Student: What are we starting from?

Tutor: The target is an L7A family ribosomal protein from Lactobacillus, and the binder is a 72-residue minibinder. Every structure here, and every gain, loss or tie, is a computed estimate rather than a measurement.

Student: Here is the target sequence: MQNRQKALNLIGLSQKAGKLVSGFEIVSISVKAKKVKLIILAQDAQTDTTAKITKIGKQNNVSVITEFNSSEISQAIGKKRKVLGITDTGFGKALLQKIKEGV

And the starting binder: SSEDIDEEIDRLLERLNQLQDLVDDLMDEDENKKSGKNKEKKDRIREEMKQLIAKMERLIARRDARKKKKKG

Predicted structure:
């Protein structure tokens, strides 16, 4: 549980640092542009959105994590979003490490 | 050059994020006032965002084509 909040805090920090893009359309084009290092997909995203984002991530070799629901994401970044993209390698690696440690 | 194309892509992404924030603000204003006052303005901004995405798609294709030639 403590690692879960730390991971959400990292997402919020990436937003404040200008290292996060959000929204289906912007994340999709940013992944294709090779600017996204990690995709965050809300657990409660629609099936169509999930399929499209998972495909985009696979095609561009960008990992997709699904550990958080849209309520937790919205609280962390202050916006209602179901798809996020971390654009900084350092933030991306740190977030993956927190998830690997258990959320 | 490829670096110039990447710099333009970054600039367009920054613009897209700014436009998305503006649409969010207009949506919040309409929800708080329970009105459709900003509908046309939001539509115009969304159309601009679509045009920027299309431009980015073309820039990405140009960058990727140059990288393929460099490998050959």
């Amino acid at each position: 549980m403590q690692n879960r909040q730390k991971a959400l805090n990292l997402i919020g920090l990436s937003q404040k640092a200008g290292k996060l893009v959000s929204g289906f359309e912007i994340v999709s084009i940013s992944v294709k542009a090779k600017k996204v290092k990690l995709i965050i997909l809300a657990q409660d995203a629609q099936t169509d959105t999930t399929a499209k984002i998972t495909k985009i991530g696979k095609q561009n070799n960008v990992s997709v994590i699904t550990e958080f629901n849209s309520s937790e994401i919205s609280q962390a970044i202050g916006k209602k979003r179901k798809v996020l993209g971390i654009t900084d390698t350092g933030f991306g690696k740190a977030l993956l490490q927190k998830i690997k440690e258990g959320v | 050059s490829s670096e110039d194309i990447d710099e333009e892509i970054d600039r367009l992404l920054e613009r897209l994020n700014q436009l998305q924030d503006l649409v969010d603000d207009l949506m919040d204003e309409d929800e708080n006032k329970k009105s459709g006052k900003n509908k046309e303005k939001k539509d115009r901004i969304r159309e601009e965002m679509k045009q920027l995405i299309a431009k980015m798609e073309r820039l990405i294709a140009r960058r990727d084509a140059r990288k393929k030639k460099k490998k050959g």

How do they sit together?

Tutor: Two binder helices meet the target. On the first, D6 and D10 form salt bridges with target K35, D21 with target K79, and D24 with target R81. Binder L13 rests against target K35 and L16 against target I26, while Q20 hydrogen-bonds to the target's R81 and S22 backbone. On the second, I53, M56, E57 and I60 surround target I29, and R63 hydrogen-bonds to the backbone of target A33. Each round mutates the best design so far, the incumbent.

Student: What do K to P at position 34, E to R at 57 and R to V at 63 do to affinity?

Tutor: Nothing discernible is predicted, so the incumbent stays. Binder position 34 lies in a loop without steady target contact, and R57 leans on target I29 as the glutamate does. V63 gives up the hydrogen bond to target A33, which suggests that bond is dispensable.

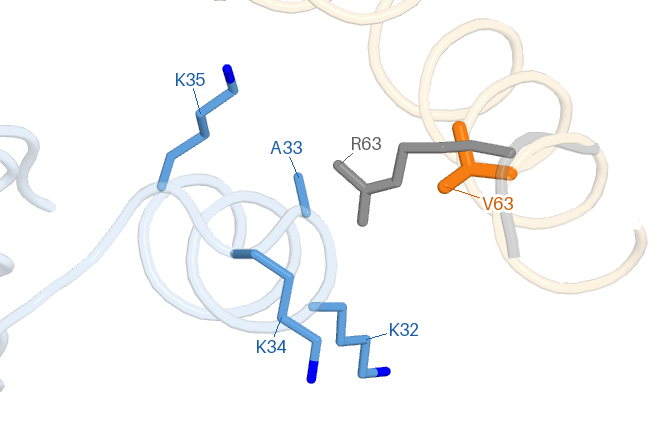
R to V at position 63 near target K32 to K35, with the old side chain gray, the new one orange and target residues blue. These views use one predicted model apiece and draw its polar contacts as dashes; some don't hold up in repeat predictions, and the text doesn't count them.

Student: Compare the incumbent with Q to I at position 20, M to I at 49 and E to D at 57. Which binds more tightly?

Tutor: The incumbent, by prediction. I20 still meets target I26, but its hydrocarbon side chain cannot hydrogen-bond to target S22 or R81. The shorter D57 only grazes target I29, and position 49 stays marginal. Either loss could contribute.

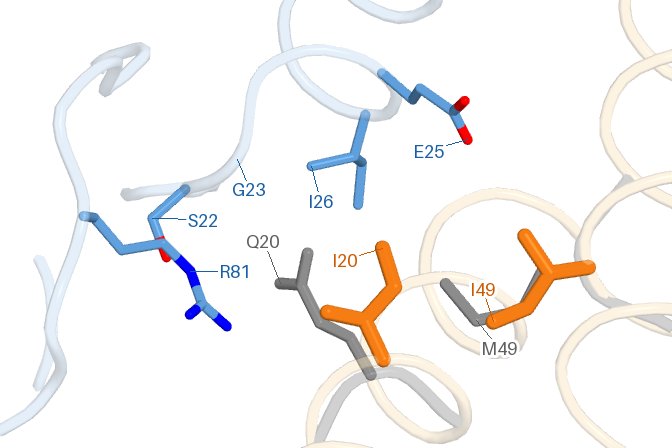
Q to I at position 20 and M to I at 49, with target S22, E25, I26 and R81.

Student: How does the binder fare with Q to G at position 20, M to I at 49 and R to F at 63?

Tutor: It probably underperforms the incumbent by a wide margin. G20 loses the hydrogen bonds and most of the contact with target I26, which binder L16 also leaves. Neither I49 nor F63 holds a contact. Glycine may also weaken the helix.

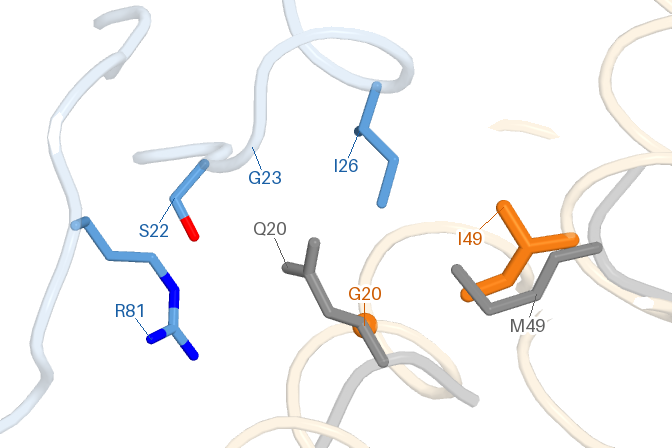
Q to G at position 20 and M to I at 49, with target S22, I26 and R81.

Student: Do D to E at position 6, L to I at 13 and I to F at 53 gain affinity?

Tutor: Yes, predicted affinity improves, and all three carry forward. E6 keeps the salt bridge to target K35, and I13 adds target S30 to its K35 contact. F53 covers target E25, I26 and I29, where isoleucine reaches only I29. A broad ring plausibly buries more of this largely hydrophobic patch, though no mutation can take sole credit.

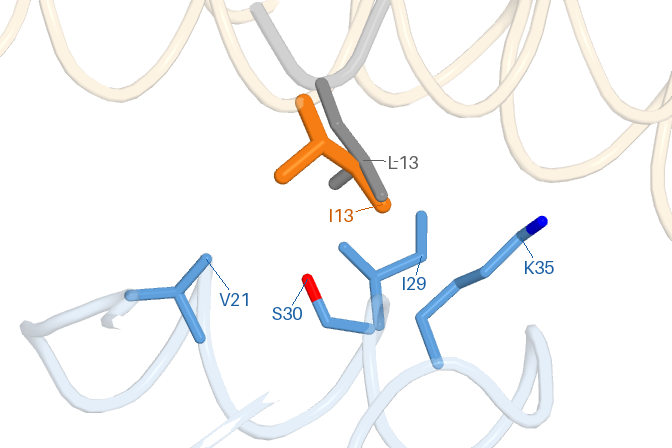
L to I at position 13, with target V21, I29, S30 and K35.

Student: What is the effect of E to Q at position 6, D to N at 24 and R to V at 63?

Tutor: Computed affinity is about the same, and the incumbent stays. Q6 trades its salt bridge for a hydrogen bond to target K35, N24 merely rests against target R81, and V63 lets go of target K32 and A33. Binder D10 and D21 may supply enough negative charge.

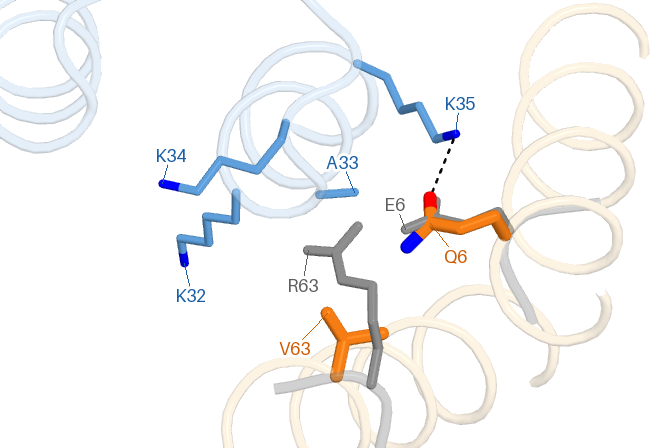
R to V at position 63 and E to Q at 6, with target K32 to K35.

Student: Which is tighter, the incumbent or a variant with E to D at position 6, I to T at 13 and M to D at 49?

Tutor: The incumbent is predicted to be far tighter. The variant has no reliable placement, so its contacts are unknown. Aspartate at 6 already pairs with target K35 in the starting design, so I would sooner suspect polar T13, or the new charge at 49 near hydrophobic target I26.

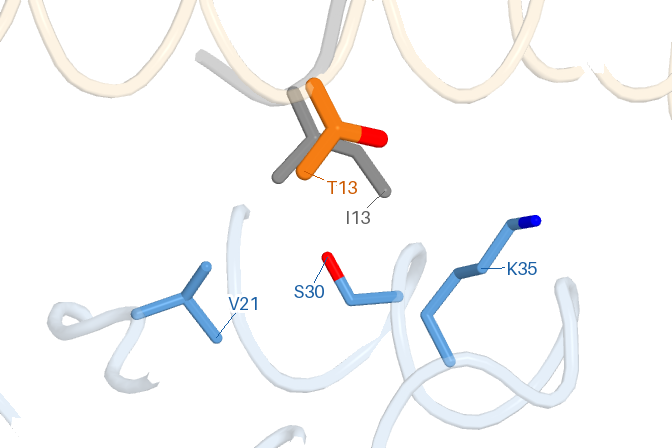
I to T at position 13, with target V21, S30 and K35.

Student: How do E to D at position 6, D to E at 10 and F to L at 53 compare?

Tutor: They probably fall far below the incumbent. Both acids still pair with target K35, but L53 touches only target I29, abandoning E25 and I26. That fits a benefit from the ring, although the exchanged acid lengths may matter too.

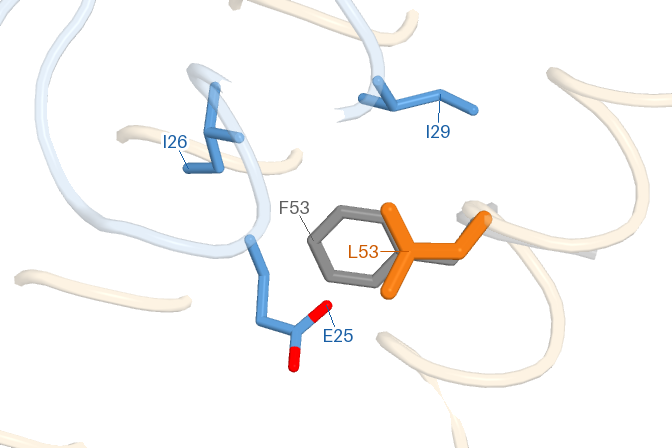
F to L at position 53, with target E25, I26 and I29.

Student: Is there a gain from N to S at position 17, R to E at 44 and M to I at 56?

Tutor: Yes, affinity is predicted to rise, and this becomes the incumbent. S17 only brushes target V21 and I26, whereas asparagine sits against V21. I56 takes over methionine's contact with target I29, and position 44 has no steady contact either way. The contacts do not explain the gain.

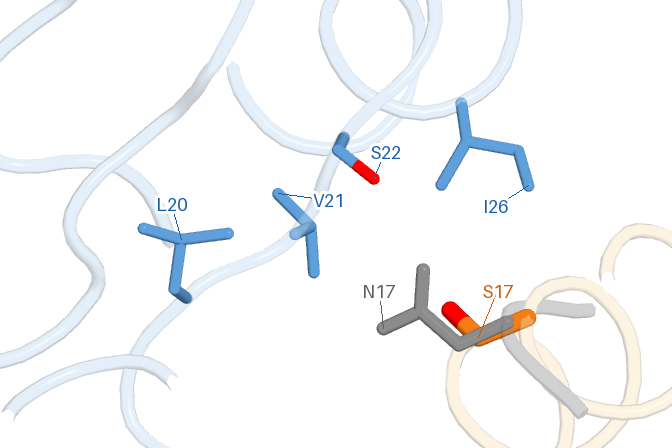
N to S at position 17, with target L20, V21, S22 and I26.

Student: How does affinity respond to K to P at position 34, E to A at 47 and E to K at 57?

Tutor: No clear change is predicted, so none is kept. Binder positions 34 and 47 stay off the interface, and K57 lies against target I29. Glutamate, arginine and lysine all make that contact, so length may matter more than charge.

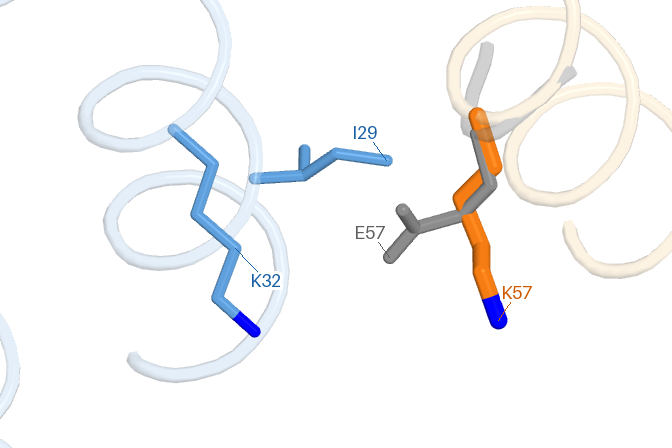
E to K at position 57, with target I29 and K32.

Student: Set D to E at position 10, I to V at 13 and S to L at 17 against the incumbent. Which binds better?

Tutor: The incumbent, by a large predicted margin. The variant cannot be placed with confidence. E10 lengthens a partner of target K35, V13 shortens the side chain against target S30, and L17 adds bulk near target V21. Any might disturb the fit.

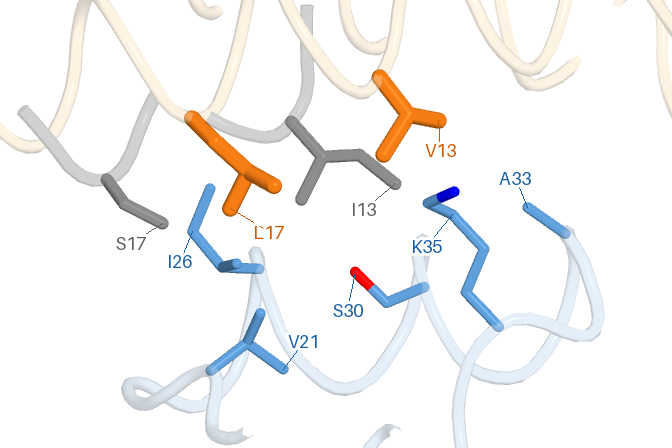
I to V at position 13 and S to L at 17, with target V21, I26, S30, A33 and K35.

Student: How do Q to E at position 18, D to A at 43 and D to K at 64 fare?

Tutor: They probably match the incumbent, which stays. None of these positions steadily touches the target before or after, which may be why their charges can change.

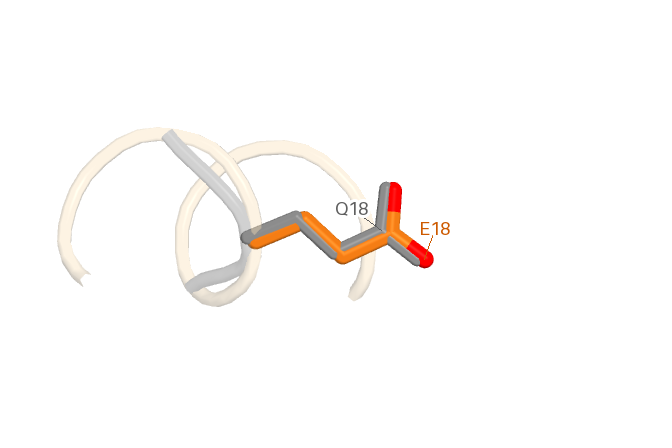
Q to E at position 18, with no target residue close enough to draw.

Student: Do I to Y at position 13, Q to W at 20 and F to W at 53 raise affinity?

Tutor: No, predicted affinity drops sharply. The binder adopts a different pose. Y13 leaves target S30 for D88, G90 and F91, W20 moves from target I26 to N9, L13 and K16, and W53 meets target K19 and F91. The original site may not accommodate all three enlargements.

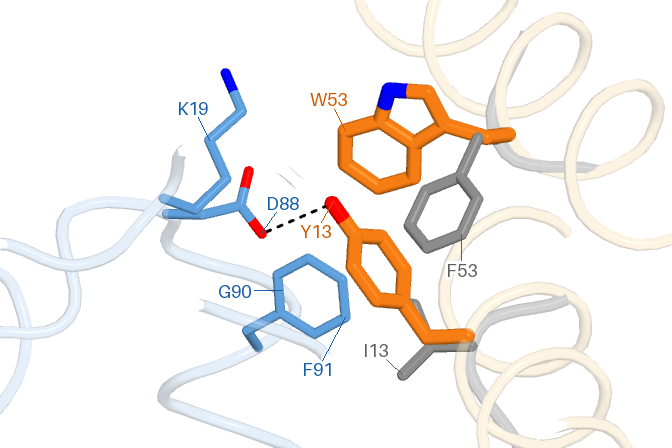
I to Y at position 13 and F to W at 53, with the old binder laid onto the new pose beside target K19, D88, G90 and F91.

Student: What effect do I to F at position 9, D to E at 10 and Q to D at 20 have?

Tutor: Computed affinity decreases greatly, which the contacts do not explain. F9 adds target A33 to its K35 contact, E10 keeps its salt bridge, and D20 gains one with target R81. Every variant with E10 fares badly, but never with that mutation alone.

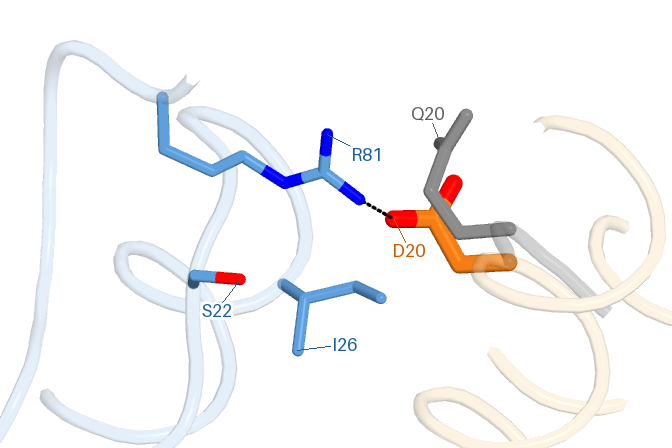
Q to D at position 20, with target S22, I26 and R81.

Student: Which binds more tightly, the incumbent or a variant with D to S at position 10, L to I at 16 and F to Y at 53?

Tutor: The prediction favors the incumbent. I16 still meets target I26, and Y53 keeps the ring's contacts while adding a hydrogen bond to that residue's backbone. However, S10 has only a hydrogen bond to target K35, and binder D21 loses its salt bridge to target R81. Weaker charge pairing may be the cost.

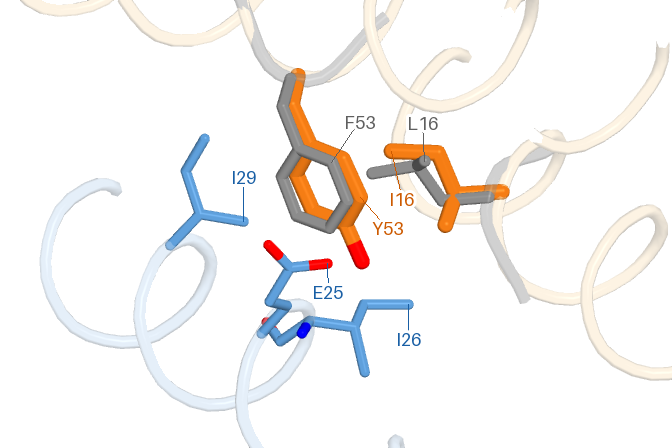
F to Y at position 53 and L to I at 16, with target E25, I26 and I29.

Student: How do E to D at position 6, I to F at 13 and S to V at 17 measure up?

Tutor: They probably do far worse than the incumbent. F13 reaches target V21, I26 and K35 as well as S30, and V17 just grazes V21. But D6 loses target K35, and binder D21 loses target R81. The ring may be nudging the helix out of position.

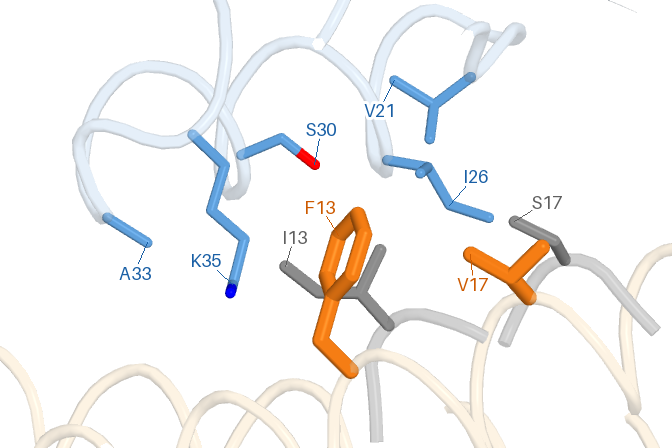
I to F at position 13 and S to V at 17, with target V21, I26, S30, A33 and K35.

Student: Do E to Q at position 6, L to D at 16 and E to Y at 57 improve affinity?

Tutor: No, predicted affinity falls steeply, and no dependable pose emerges. Q6 is tolerated in an earlier round. I suspect D16, which puts a charge where leucine covers hydrophobic target I26, though bulky Y57 near target I29 could contribute.

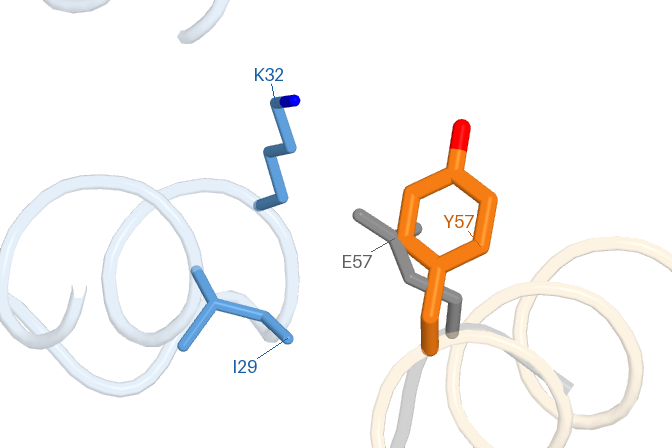
E to Y at position 57, with the variant laid onto the earlier pose beside target I29 and K32.

Student: What happens to affinity with E to K at position 6, I to V at 13 and F to Y at 53?

Tutor: A large decrease is predicted, again without a trustworthy pose. K6 would plausibly repel target K35, its former salt-bridge partner. V13 offers less to target S30, and Y53 adds a hydroxyl near target I26. Their effects cannot be separated.

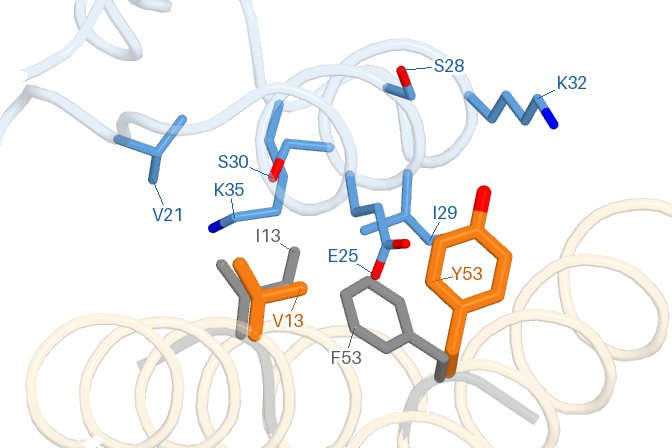
F to Y at position 53 and I to V at 13, with target residues including V21, E25, I29, S30 and K35.

Student: So which design is best overall?

Tutor: The incumbent from round eight, carrying E6, I13, S17, E44, F53 and I56. It is predicted to outperform the start, with a confidently modelled interface. Its sequence is: SSEDIEEEIDRLIERLSQLQDLVDDLMDEDENKKSGKNKEKKDEIREEMKQLFAKIERLIARRDARKKKKKG

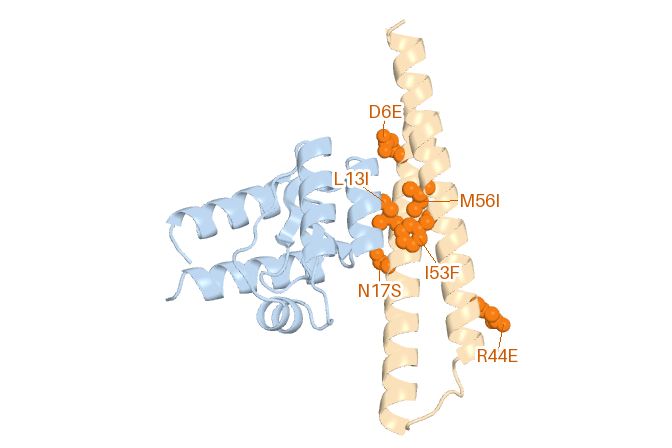
The final complex, with the target pale blue, the binder pale orange and side chains that differ from the start as orange spheres.

Student: What does this target want from a binder?

Tutor: The predictions favor a hydrophobic center flanked by acids, though the mutations come in groups, so individual preferences are inferred. Binder F53, L16 and I56 cover target I26 and I29, helped by Q20 and a long side chain at 57. I13 sits against target S30, I60 against target K32 and A33, and a small serine suits 17.

Around that center, they favor E6 and D10 facing target K35, and D21 and D24 facing target K79 and R81. Neutral amides seem acceptable at 6 and 24, and R63 looks replaceable.

They disfavor variants that put a positive charge at 6, an acid at 16, a smaller side chain at 53, or anything smaller or aromatic at 13, and those that replace D10 or Q20. Extra contacts alone do not guarantee better predicted binding.